Editing a minibinder against an Imm50 family immunity protein

The target was an Imm50 family immunity protein from an unclassified Clostridium.

Target sequence: MFTWYDCLDNNKFLITLYNSVPMLGEVQITKLAISDSGNRITIAFKMPFYPESPPKKWKERNYNSAMLELDFFAISMLNINANTNYYIGNIEIKRTENQLIDITISGNINVQFQAESGLIQSVEGYILRSE

Starting binder sequence: HPKRKVFAFVIPVKGPDGETYYPIVFRAGDDITIFLEPVKASEIEASAEELAEENNWEIVPEN

Modelled complex:
């Protein structure tokens, strides 16, 4: 079975947080960064739900949400298109036949690129304010 | 470590509620970071300062 995080380095902490790491359907994209002369792309997004097995520090701080930051390197075929101010999309990450990583976000924001490698830069808890 | 110096600006975007929101963009040389959370006009300065502090950035004026 193919899962989106299998393509990414530094994924062990993420796996410990969830009984089953959720698919990335209709997630809110919170950050896009292009750096290293276009050879690095950073995508940050809110996880669909809070971990079932959060670390003790997250419990002590009363966090109720988790945010991931992913970095991708050696970029090609970058396309970014956004409609309005609510940047919700489905994130698909899969390895290609040529051992590249194919990243697609589809929805209110559309992003497509290929990368040679990717990693989970951070998995952080936070407090989502209710209103 | 010294803070990285960044220029900050906003992109006005009309939301589905008819209101205008202001994603905040930071630039340092060729590096561009776009924060896509909805920010209202009254919140721009505070949100930019908070994001800069979280990222160890110093916002500098445009030359």

All structures here were computed, and every statement about binding is a prediction from a modelled interface, not a measurement.

Round 1 changed the binder's V to T at position 10 and Y to Q at position 21. Predicted binding was about the same as for the reference, meaning the best design so far, here the starting one. Position 10 made no steady target contact with either side chain, and Q21 lay against target N85 as Y21 had. Neither edit was kept.

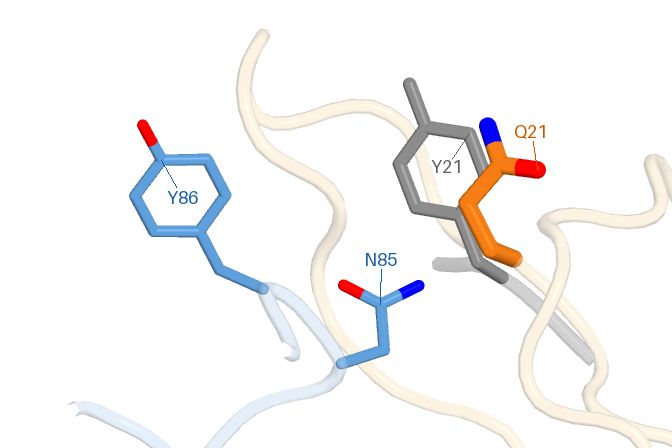
Y to Q at position 21 near target N85 and Y86, with the old side chain gray, the new one orange and target residues blue. In every panel, a dashed line is a polar contact in that particular model; the description keeps to bonds found in a majority of the models.

Round 2 changed L to F at loop position 36, and predicted binding again held level. L36 had nestled among target I29, T30, L32 and Y87, with a backbone hydrogen bond to T30. F36 preserved all this and also reached target K31 and I109, so the site seemed to accept a larger hydrophobic group without rewarding it. The reference kept leucine.

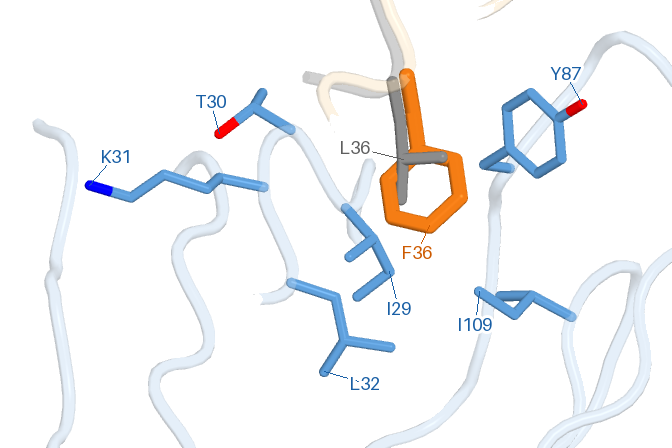
L to F at position 36, with target I29, T30, K31, L32, Y87 and I109.

Round 3 combined I to W at position 32 with T to F at position 33. The variant was predicted to bind about as tightly as the reference and was set aside. W32, in the binder's third strand, retained the backbone hydrogen bond to target I34. T33 had touched target K31 and A33, whereas F33 touched only A33. Binder I34 gained packing against target L32, while binder V13 and Y21 lost theirs against target T84 and N85, respectively. Gains and losses may have cancelled.

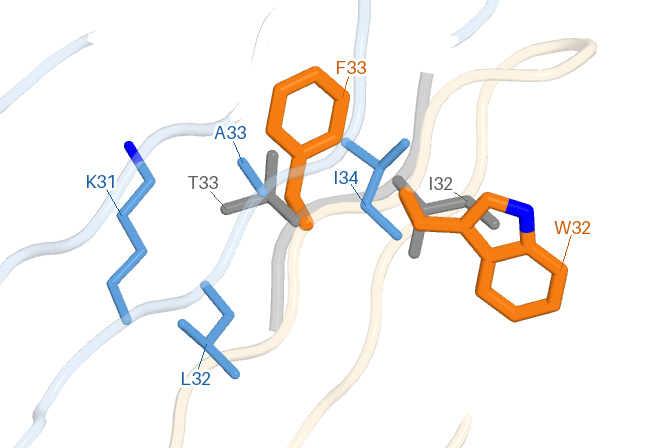
I to W at position 32 and T to F at position 33, with target K31 to I34.

Round 4, D to E at position 31, gave a design predicted to bind more weakly. Both third-strand side chains rested on target S35, but only D31 hydrogen-bonded to the backbone of target D36. Glutamate has the same charge but is longer, which probably misplaced its carboxylate. New contacts from binder D30 to target D36 and S37 apparently did not compensate.

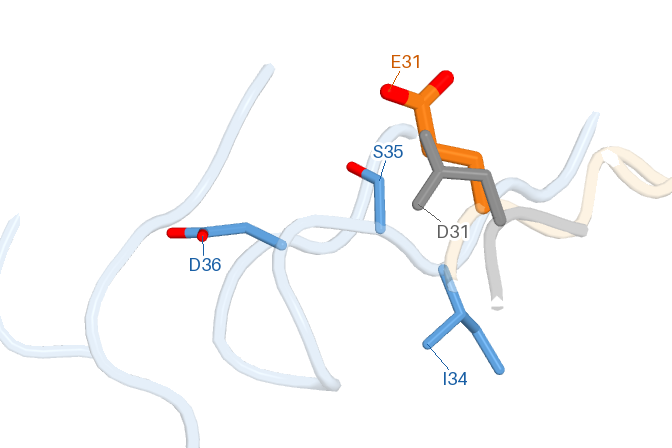
D to E at position 31, with target I34, S35 and D36.

Round 5 changed I to E at position 32 and L to A at position 36. This variant was predicted to bind far more weakly, and it could not be placed reliably on the target. Alanine would give up most of leucine's packing, and glutamate put a charge on the strand that paired with the target. Either edit could have been responsible.

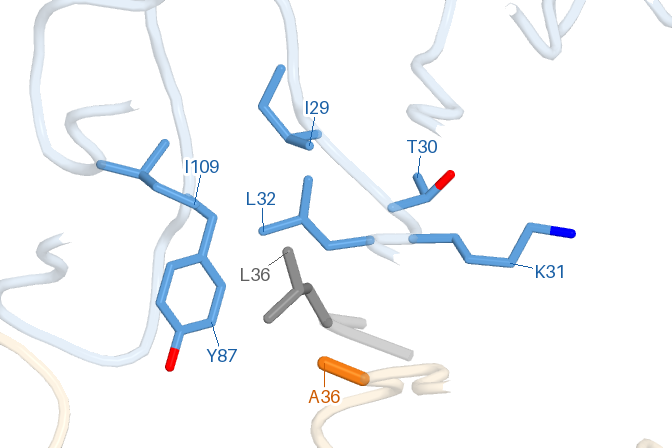
L to A at position 36, overlaid on the reference pose near target I29, T30, L32 and Y87.

Round 6 changed D to E at position 17, with little effect on predicted binding. Neither residue in this binder loop held a lasting contact with the target, and the reference stood.

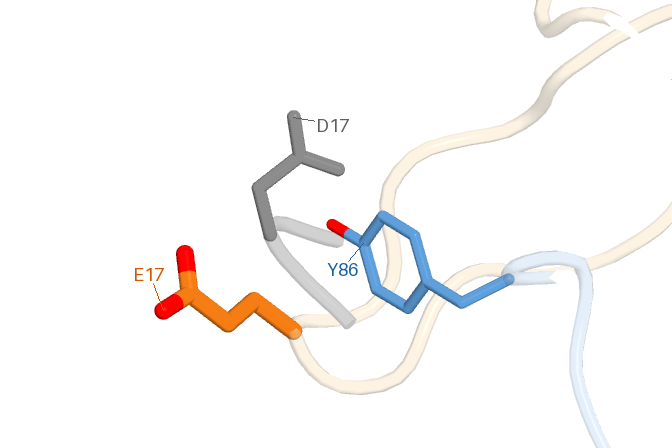
D to E at position 17, with target Y86.

Round 7 changed P to L at position 16 and D to L at position 17. Predicted binding stayed about the same, so neither was adopted. L16 leaned on target Y86 as proline had, and position 17 still found no steady partner.

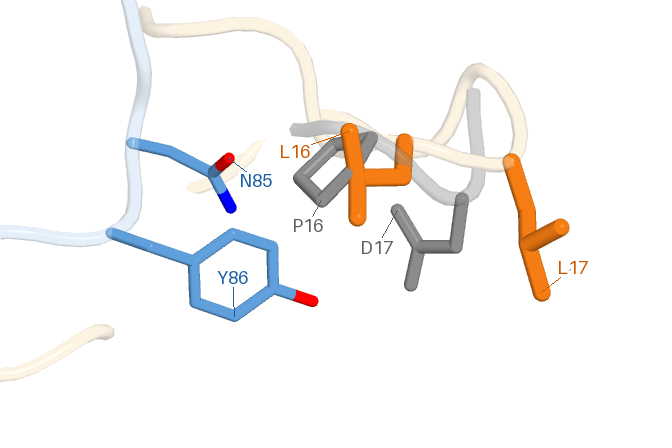
P to L at position 16 and D to L at position 17, with target N85 and Y86.

In round 8, F to H at position 35 came with L to E at position 36. The design was predicted to bind much more weakly, and no trustworthy arrangement of the complex emerged. F35 had lain along target K31, and L36 against a largely hydrophobic patch. Burying a carboxylate in that patch would probably be costly, though the histidine's share could not be separated.

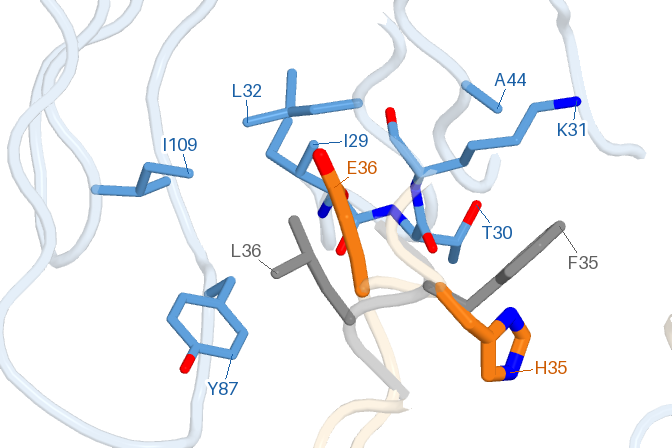
F to H at position 35 and L to E at position 36, overlaid on the reference pose near target I29, K31, L32 and Y87.

Round 9 changed T to V at position 33 and I to E at position 34. It too was predicted to bind far more weakly, with its placement uncertain. In the reference, T33 touched target K31 and A33, and binder I34 shared a backbone hydrogen bond with target L32. Glutamate favors strands less than isoleucine does and may have unsettled that pairing, but neither edit was tried alone.

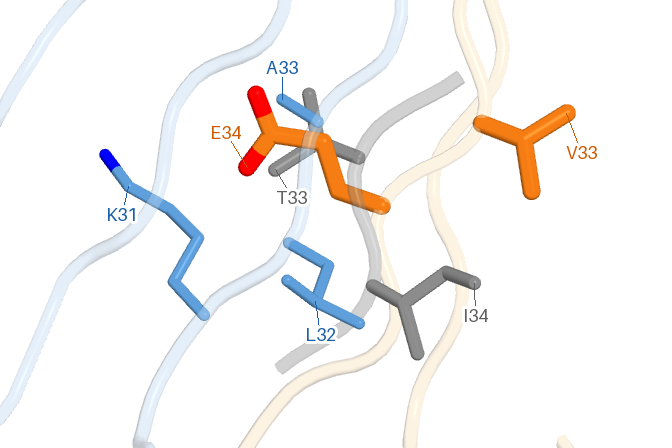
T to V at position 33 and I to E at position 34, overlaid on the reference pose near target K31, L32 and A33.

Round 10 changed only L to H at position 36, and the variant was predicted to bind far more weakly. Its contacts could not be read reliably. Since phenylalanine had fitted here, histidine's polarity beside target I29 and L32 was a likelier cause than its size.

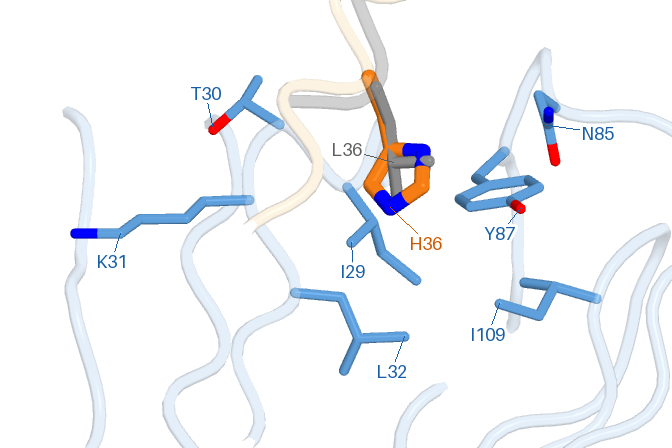
L to H at position 36, with target I29, T30, L32 and Y87.

Round 11 changed F to T at position 9 and F to Y at position 35. The design was predicted to bind more tightly and became the reference, carrying both edits forward. Position 9, in the first strand, had no steady target contact before or after, and Y35 lay along target K31 as F35 had. The contacts did not explain the gain or show which edit supplied it.

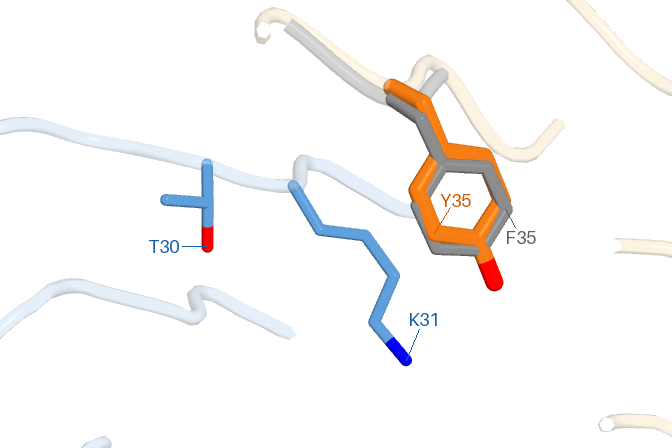
F to Y at position 35, with target T30 and K31.

With D to S at position 31, the round 12 variant was predicted to bind more weakly. Serine still touched target S35 but, like glutamate earlier, lost the hydrogen bond to the backbone of target D36. Binder D30 gained a hydrogen bond to the backbone of target S37, yet also came near the like charge of D36. Together, the two substitutions suggested that aspartate's particular reach and geometry mattered.

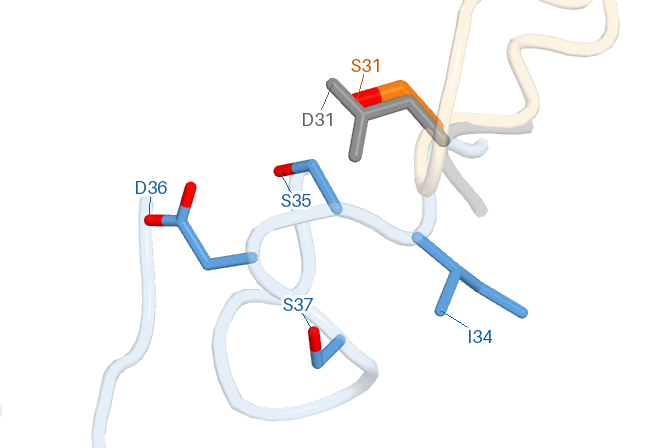
D to S at position 31, with target I34 to S37.

Round 13 changed I to P at position 32. The result was predicted to bind far more weakly and had no dependable placement. Proline lacks a backbone amide hydrogen and fits strands poorly, so it probably disrupted the pairing between binder I32 and target I34.

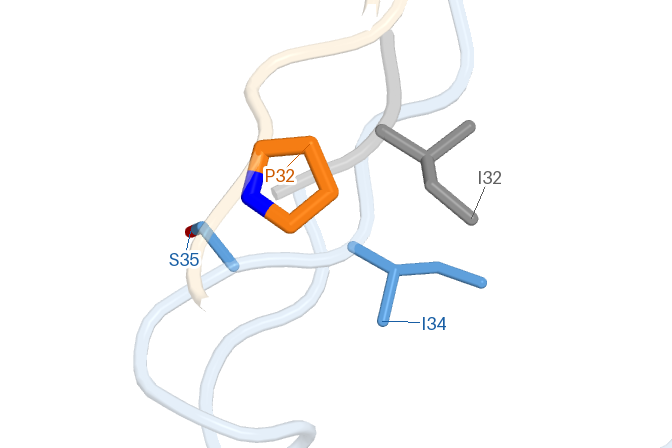
I to P at position 32, overlaid on the reference pose near target I34 and S35.

Round 14 paired V to L at position 13 with L to V at position 36. This design was predicted to bind much more weakly, and its pose was unreliable. V13 had touched target T84 and N85, where leucine might have been crowded, while the shorter V36 might not have filled leucine's site. The two effects were not separated.

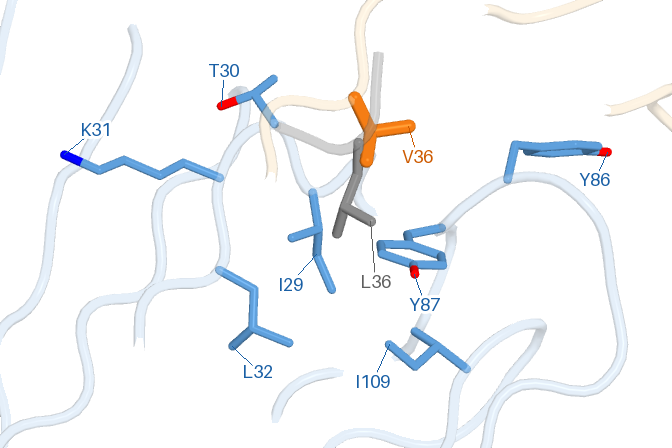
L to V at position 36, with target I29, T30, L32 and Y87.

Round 15, I to S at position 32, was predicted to make the design bind far more weakly. The backbone hydrogen bond to target I34 survived, but binder L36 lost its packing against target L32. Given that tryptophan had been tolerated, a bulky hydrophobic side chain here probably helped hold the strand in place.

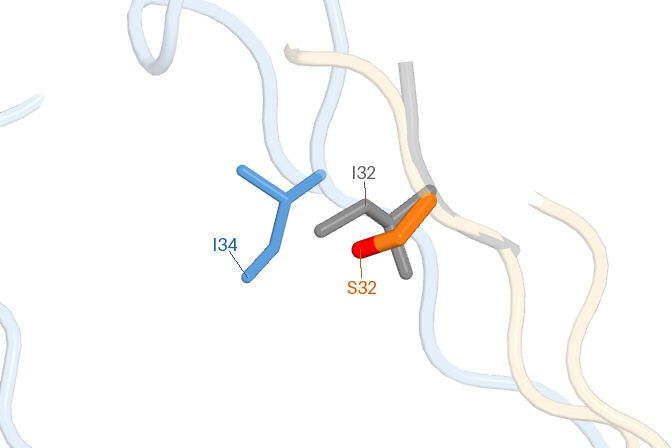
I to S at position 32, with target I34.

Round 16 changed P to L at position 23, in the second strand. The variant was predicted to bind more tightly and became the reference. P23 had only grazed target Y87, whereas L23 packed against it, and binder E37 gained a salt bridge to target K46. Leucine's longer nonpolar side chain plausibly suited the aromatic ring, and removing proline may also have steadied the strand.

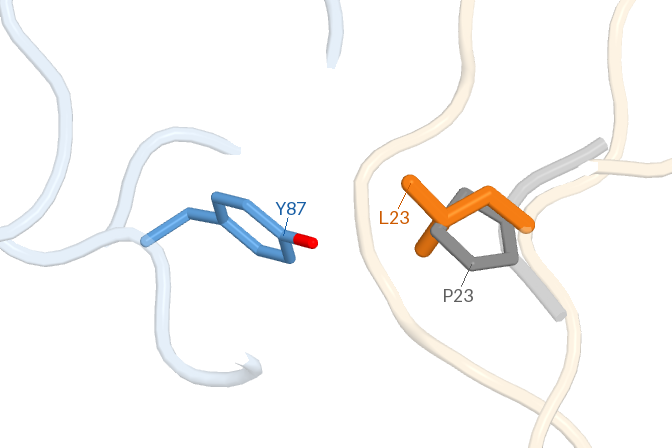
P to L at position 23, with target Y87.

The best design overall thus carried F to T at position 9, P to L at position 23 and F to Y at position 35. It was predicted to bind far more tightly than the start, with a confidently modelled interface.

Final binder sequence: HPKRKVFATVIPVKGPDGETYYLIVFRAGDDITIYLEPVKASEIEASAEELAEENNWEIVPEN

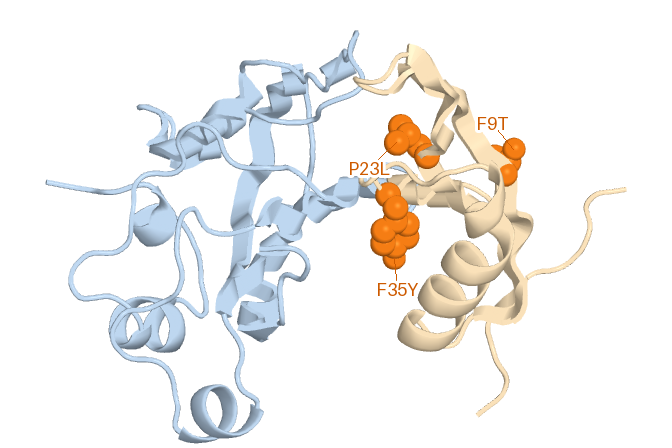
The final complex, with the target pale blue, the binder pale orange and side chains that differ from the start as orange spheres.

For this target, the predictions favored a binder whose positions 32, 34 and 36 paired through the backbone with target I34, L32 and T30. They favored aspartate at position 31 to reach the backbone of target D36, a bulky hydrophobic residue at 32, and leucine or phenylalanine at 36. Leucine at 23 was preferred against target Y87, and T9 with Y35 was favored as a pair. Binder positions 10, 16, 17 and 21 tolerated the edits tried without benefit. The predictions argued against glutamate or serine at 31, proline or serine at 32, and histidine at 36. Less certainly, because they came in paired edits, they also disfavored smaller side chains at 36 and glutamate at 32, 34 or 36.